# A helical minibinder against a phosphotransferase IIA protein

The surface covered by the binder combined a leucine-rich patch, loops bearing prolines, and a polar region of arginine and histidine. It belonged to the mannitol/fructose-specific phosphotransferase system IIA component (Ntr-type) from Verrucomicrobiaceae. All structures and outcomes here were computed predictions, not laboratory measurements.

Target sequence: MLIGALCPSLPVALDLDAGSEEAVIRQVAGMLAEHPGVKDPARFVEAVLARQKVQPPLLGGGVALPHARCGAVTQIVAAAARVPEPVDFHGVPVQLVFLFGVPPHAVTEYLEMTAELARRLRDPRRRQALLEAEDPETFRCELGLS

Starting binder, 71 residues: SKEEAKRRFMALAEREAKKLGRELTEFERQQILELFEAKLEYRAADPELRKISKQDYIKQLTDKMIAIVNN

A model of the two together, with the target as the first chain:
Amino acid sequence: MLIGALCPSLPVALDLDAGSEEAVIRQVAGMLAEHPGVKDPARFVEAVLARQKVQPPLLGGGVALPHARCGAVTQIVAAAARVPEPVDFHGVPVQLVFLFGVPPHAVTEYLEMTAELARRLRDPRRRQALLEAEDPETFRCELGLS
Amino acid sequence: SKEEAKRRFMALAEREAKKLGRELTEFERQQILELFEAKLEYRAADPELRKISKQDYIKQLTDKMIAIVNN
Repeated sequence: MLIGALCPSLPVALDLDAGSEEAVIRQVAGMLAEHPGVKDPARFVEAVLARQKVQPPLLGGGVALPHARCGAVTQIVAAAARVPEPVDFHGVPVQLVFLFGVPPHAVTEYLEMTAELARRLRDPRRRQALLEAEDPETFRCELGLS
Repeated sequence: SKEEAKRRFMALAEREAKKLGRELTEFERQQILELFEAKLEYRAADPELRKISKQDYIKQLTDKMIAIVNN
């Protein structure tokens, strides 16, 4: 998958302990704070939160794709999380989160990657397998990364 | 206006999708608008891209995005 090529060793947090959209985003973006492509982690987090207020990207089926296009990152970065209980994202219950940082020059690659992800997650059995994954390696495997 | 340009771009994208026998999802519409905004910013800042008419540039973007979402 393109996400595996662009974001090798995708960080995954299962059973994220967060009760709000903001808390989820801060924790998931925080997993990327030490990534070499994240030059300004605080600016990156605030950009993702600001983007959610405009038009939150929701895939359906309890899947959210929070992201920011900003100069705080120098390459596409991604992290994934599952929350044990659904969290409200603008009136929609979410349990699966794929968070992205997108440098200004890589928007086409980002859209190609998220279109591929959306096609894979269209299958409710795959979404259920992600919800049931016992460890991050199994989660990545069900996503098609290894 | 920027909002008018977005509506025209979406209308073009929806027309191209119908030619391929499908309708765009809400997620796909959102992603297409993200591409539109990002690419227009790049065109405005690049003298070589500004040599391409805005209409032709928008058409190229629409074709690219439809190919991406239909892949």

The binder's second helix supplied most contacts. Its F27 lay against target L59, L65 and A118, its Q31 and L35 met target L111, and its E34 paired with target R51 and R69. Each step altered the working design, the best one so far, and was compared with it.

## 1. Q31D/I68L

Q31D/I68L ranked worse and was dropped. Binder Q31 had touched target L111 and hydrogen-bonded to target T114, while I68, in helix 4, had met target E112. The variant could not be placed reliably, leaving neither replacement's role clear.

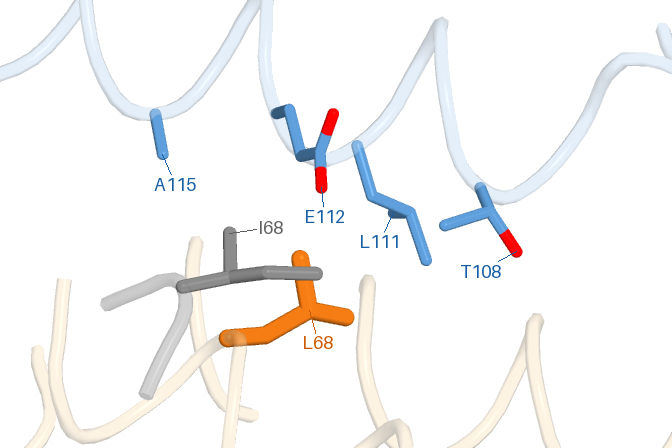
I68L near target L111 and E112, with the old side chain gray, the new one orange and target residues blue. Only one of the repeated predictions is pictured each time, with dashes for its possible hydrogen bonds; the text goes by what most predictions agree on, which may be fewer bonds.

## 2. K18A/Q30S

K18A/Q30S ranked better and became the working design. Binder Q30 had rested on target Q55, whereas the smaller serine only grazed target P57. Position 18, in helix 1, made no lasting contact, and binder I68 lost target E112. These contacts did not explain the gain.

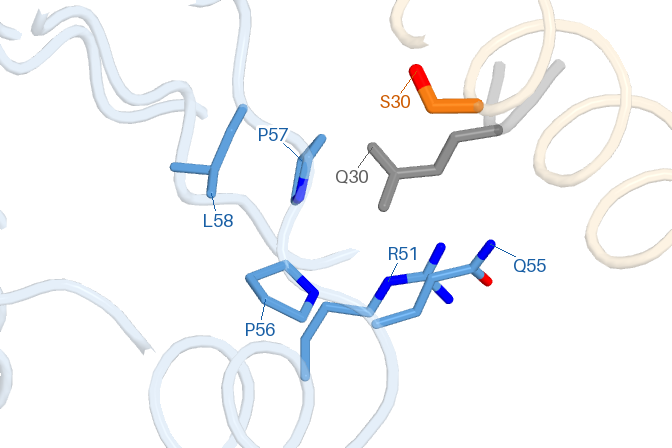
Q30S beside target R51, Q55 and P57.

## 3. E34W/E41Y/Y42F

With E34W/E41Y/Y42F, the design ranked far worse. Binder E34 had formed salt bridges with target R51 and R69, binder E41 with R69, and binder Y42 had covered target P104 and H105. No dependable pose remained, plausibly because bulky neutral rings could not stand in for carboxylates facing arginines.

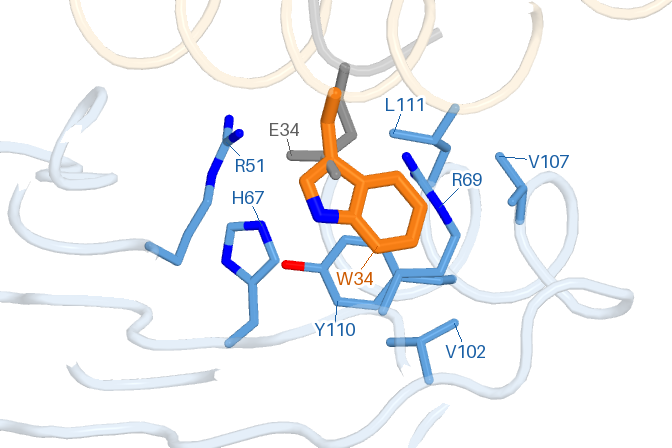
E34W among target R51, H67 and R69.

## 4. F27I/L33R

The pair F27I/L33R ranked far worse. Binder F27 had spanned target L59, L65, T114 and A118, but isoleucine reached only L59. Binder R33 leaned on target Q55, which leucine had merely brushed. Losing the broad ring was a likely cost, though the added positive charge may have contributed.

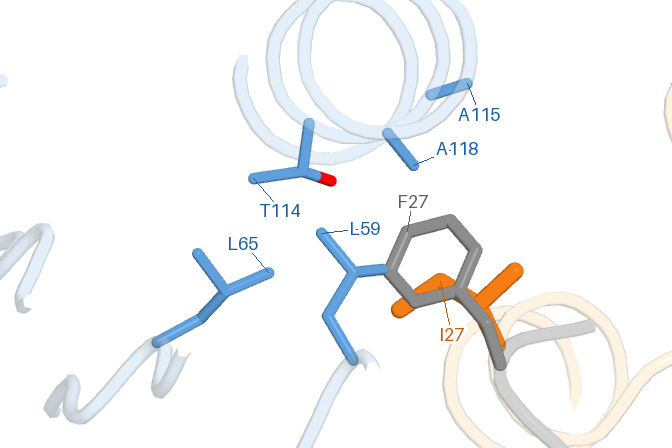
F27I with target L59, L65, T114 and A118.

## 5. E26S/E34D/T62D

E26S/E34D/T62D ranked better and was carried forward. The shorter binder D34 kept the salt bridge to target R51 and the hydrogen bond to target H67, but lost target R69 and L111. Binder S26 grazed target Q55, and position 62, in helix 4, stayed out of steady contact.

The pose shifted, with binder S30 hydrogen-bonding to target R51 and binder F27 reaching target P57. Shorter side chains may have let helix 2 settle more favorably.

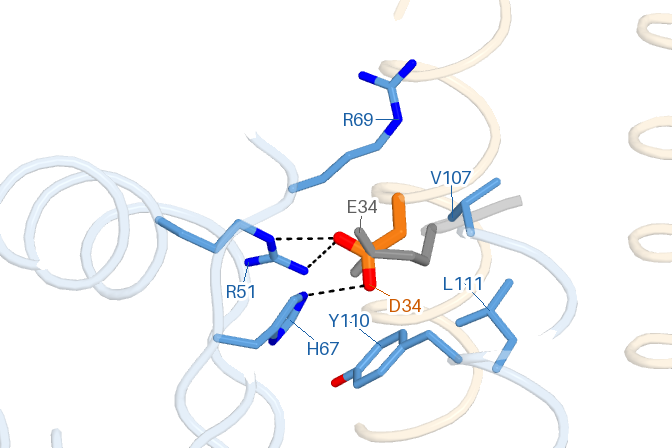
E34D facing target R51, H67 and R69.

## 6. L33G/E37Q/E48D

The combination L33G/E37Q/E48D ranked worse. Glycine removed binder L33's packing against target R51 and V54, and shortening E48, in helix 3, gave up target H105. Binder position 37 skimmed target R69 either way. The lost packing may have outweighed new hydrogen bonds elsewhere.

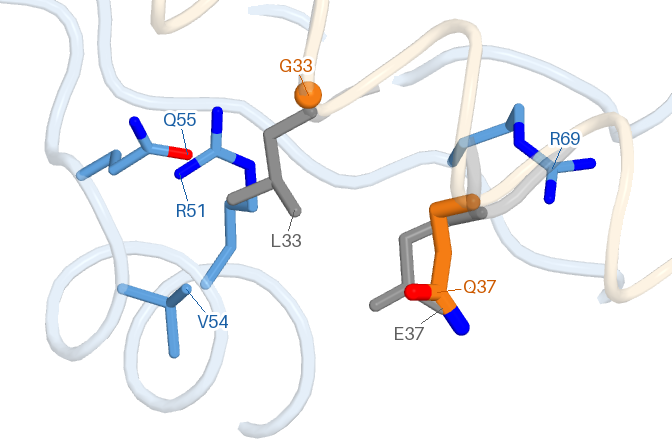
L33G and E37Q near target R51, V54, Q55 and R69.

## 7. F27L/L33E/Y57Q

Introducing F27L/L33E/Y57Q made the design rank worse. Binder L27 retained target P57, L59 and L65 and gained a backbone hydrogen bond with target L58, but no longer reached target T114 or A118. Binder E33 paired with target R51, while replacing Y57, in helix 4, removed a hydrogen bond to the target's P104 backbone. Again, an aliphatic residue at 27 covered less of the patch, a possible cause.

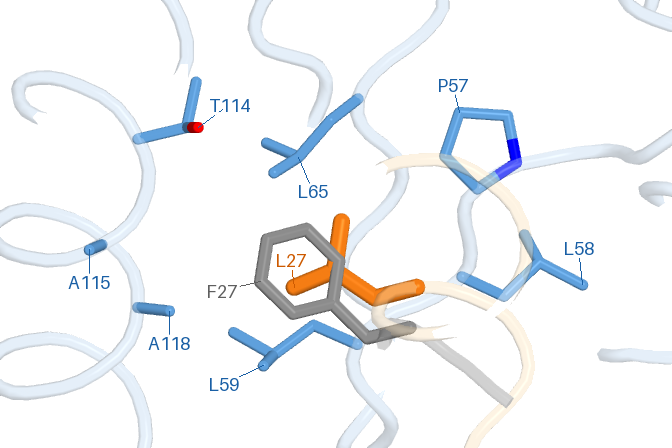
F27L beside target L59, L65, T114 and A118.

## 8. L35F/D46T/K64E

The L35F/D46T/K64E variant ranked far worse. Binder F35 extended beyond target L111 to V107 and T108. Replacing the binder's loop residue D46 lost target P104 and H105, and binder E64 traded packing for a hydrogen bond to target T108. The pose moved, separating binder S30 from target R51. The larger ring may have displaced the helix, although it was not tested alone.

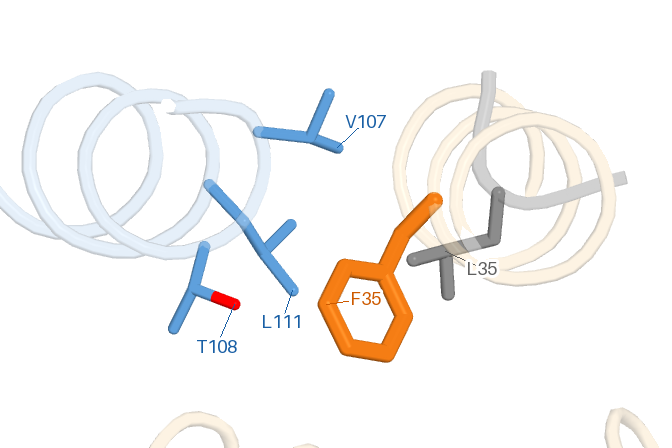
L35F against target V107, T108 and L111.

## 9. Q31N/L33E/L49K

Q31N/L33E/L49K ranked worse. Binder N31 still touched target L111 but lost the hydrogen bond to its backbone, perhaps for lack of reach. Binder position 49 lost target H105. As in step 7, binder E33 gained a salt bridge to target R51 while giving up target V54.

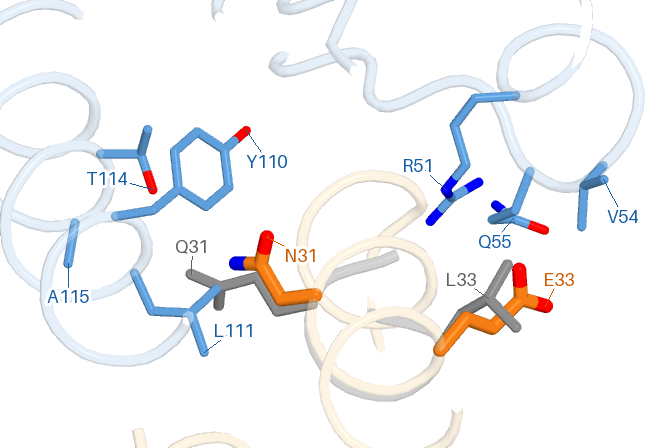
L33E and Q31N with target R51, V54, Q55 and L111.

## 10. R29K/A38G

With R29K/A38G, the design ranked far better, and both replacements were kept. Binder K29 lay against target Q55 as arginine had. Binder A38 had pressed on target R69 and V107, which glycine scarcely touched.

Elsewhere, binder S26 gained hydrogen bonds to the target backbone at P56 and L58, and binder F27 exchanged target P57 for A115. Glycine usually destabilizes a helix, but removing a methyl group here may have improved its seating. The lysine's share could not be separated.

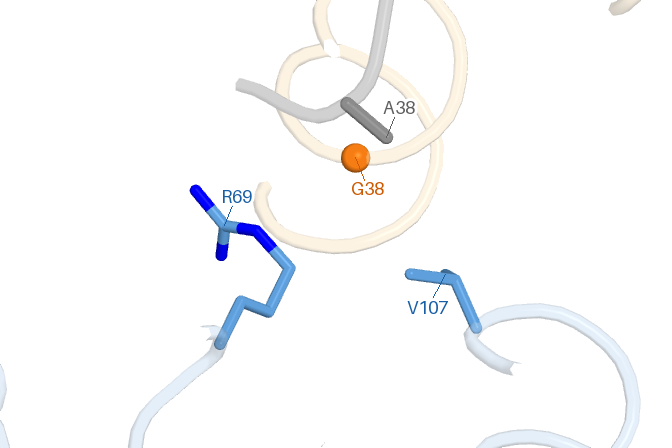
A38G opposite target R69 and V107.

## 11. A5K/Q55K/Q60M

The binder replacements A5K/Q55K/Q60M ranked far worse. None of these positions, in helices 1 and 4, held a steady target contact before or after. Binder D34 lost a salt bridge it had regained with target R69, and binder K39 lost its hydrogen bond to target T108. The effect appeared indirect, and its cause was unclear.

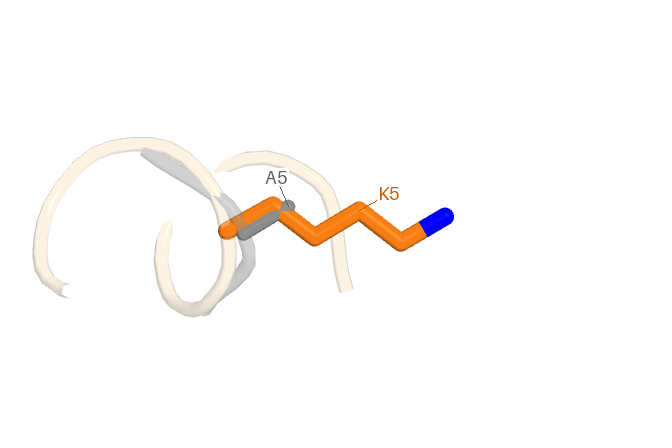
A5K, with no target residue near enough to draw.

## 12. F27Q/S30N/D34L

F27Q/S30N/D34L left the design ranking far worse. Binder F27 had covered the leucine-rich patch, S30 had hydrogen-bonded to target R51, and binder D34 had engaged target R51, H67 and R69. No trustworthy pose emerged. A polar amide at the nonpolar patch and a hydrocarbon among arginines were both probable mismatches.

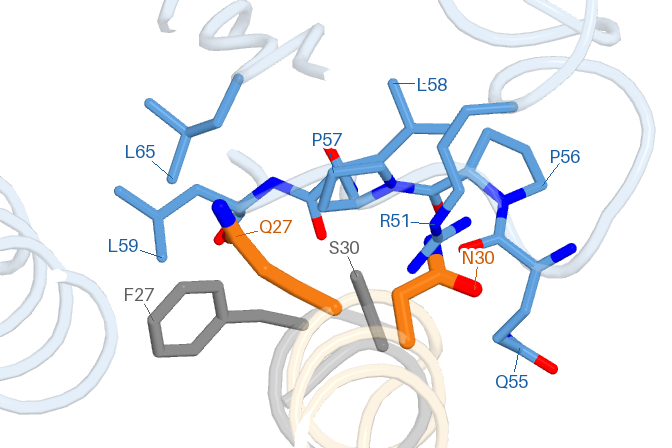
F27Q and S30N laid onto the earlier design's pose, near target R51, P57, L59 and L65.

## 13. Q31R/Y42I/K54I

Q31R/Y42I/K54I ranked about the same and was not adopted. Binder R31 preserved the hydrogen bonds to target T114 and the L111 backbone and added target A115, while binder F27 lost target T114 and A115. Binder I42 met target H105 as tyrosine had, and binder position 54 made no lasting contact. Gains and losses may have cancelled.

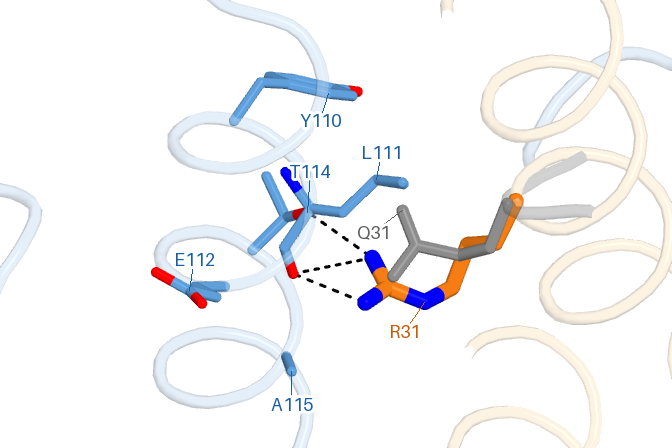
Q31R beside target L111, T114 and A115.

## 14. L12R/E28Q/Y42I

The set L12R/E28Q/Y42I ranked better and entered the working design. Binder positions 12 and 28, in helices 1 and 2, had no steady target partner, and I42 retained target H105. Binder K39 swapped a hydrogen bond to target T108 for packing against target V107. The contacts offered no clear reason for the improvement.

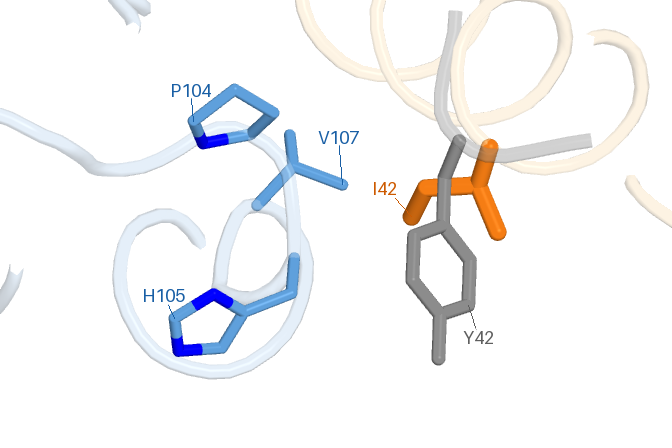
Y42I near target P104, H105 and V107.

## 15. Q31K/L35F

After Q31K/L35F, the design ranked far worse. Both new residues touched target L111, but lysine lacked the hydrogen bonds to target T114 and the L111 backbone that glutamine and arginine had made. That loss, the bulk of binder F35, or both could have been responsible.

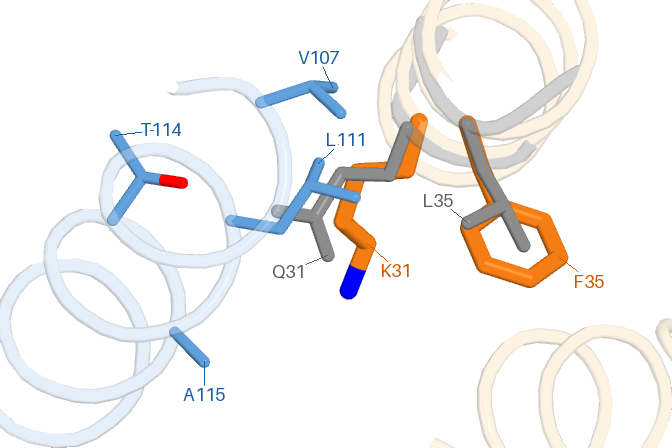
Q31K and L35F with target V107, L111 and T114.

## 16. S30L/N71D

S30L/N71D ranked worse and was set aside. Binder L30 added packing against target H67 but lost serine's hydrogen bonds to target R51 and the Q55 backbone. At the binder's C terminus, D71 replaced a hydrogen bond to target R119 with salt bridges to R119 and R122. These apparently did not offset the losses.

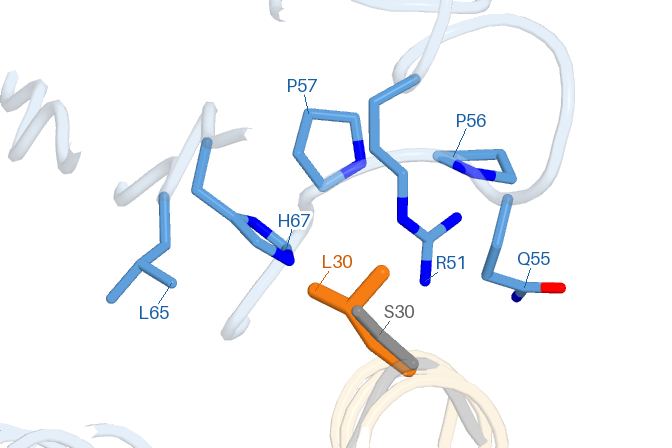
S30L among target R51, Q55, P57 and H67.

## The final design and the target's preferences

The design from step 14 was the best overall and ranked far better than the start, with a confidently predicted interface. It carried L12R/K18A/E26S/E28Q/R29K/Q30S/E34D/A38G/Y42I/T62D.

Final sequence: SKEEAKRRFMARAEREAAKLGRELTSFQKSQILDLFEGKLEIRAADPELRKISKQDYIKQLDDKMIAIVNN

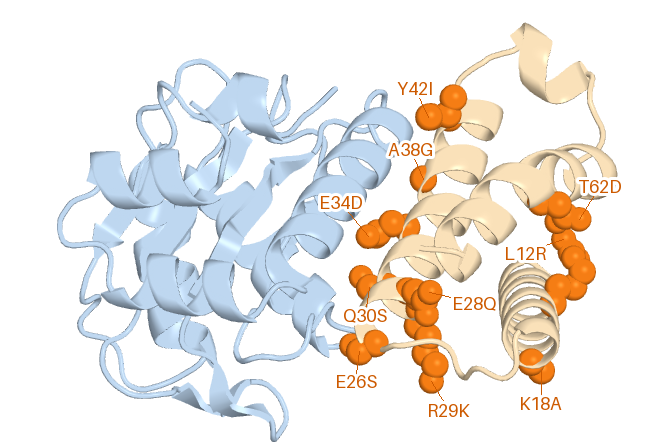
The final complex, with the target pale blue, the binder pale orange and side chains differing from the start as orange spheres.

The predictions favored an interface carried by binder helix 2, although replacements always came in groups, so preferences at single positions remained inferences. For nonpolar packing, they favored phenylalanine at 27 across target L59, L65 and A118, with leucines at 33 and 35 against target V54 and L111. Opposite target R51, H67 and R69, they favored aspartate at 34, supported by glutamates at 37 and 41.

Small residues suited binder positions 26, 30 and 38: serines to hydrogen-bond with the target's loop backbone and R51, and glycine facing target R69 and V107. Binder position 31 suited a long hydrogen-bonding side chain able to engage target T114 and the L111 backbone, while 42 accepted tyrosine or isoleucine.

The predictions disfavored variants that removed the ring at binder position 27 or the acid at 34, replaced leucine at 33, enlarged the serine at 30 or the leucine at 35, or gave up the hydrogen bonds at 31, even when new salt bridges appeared.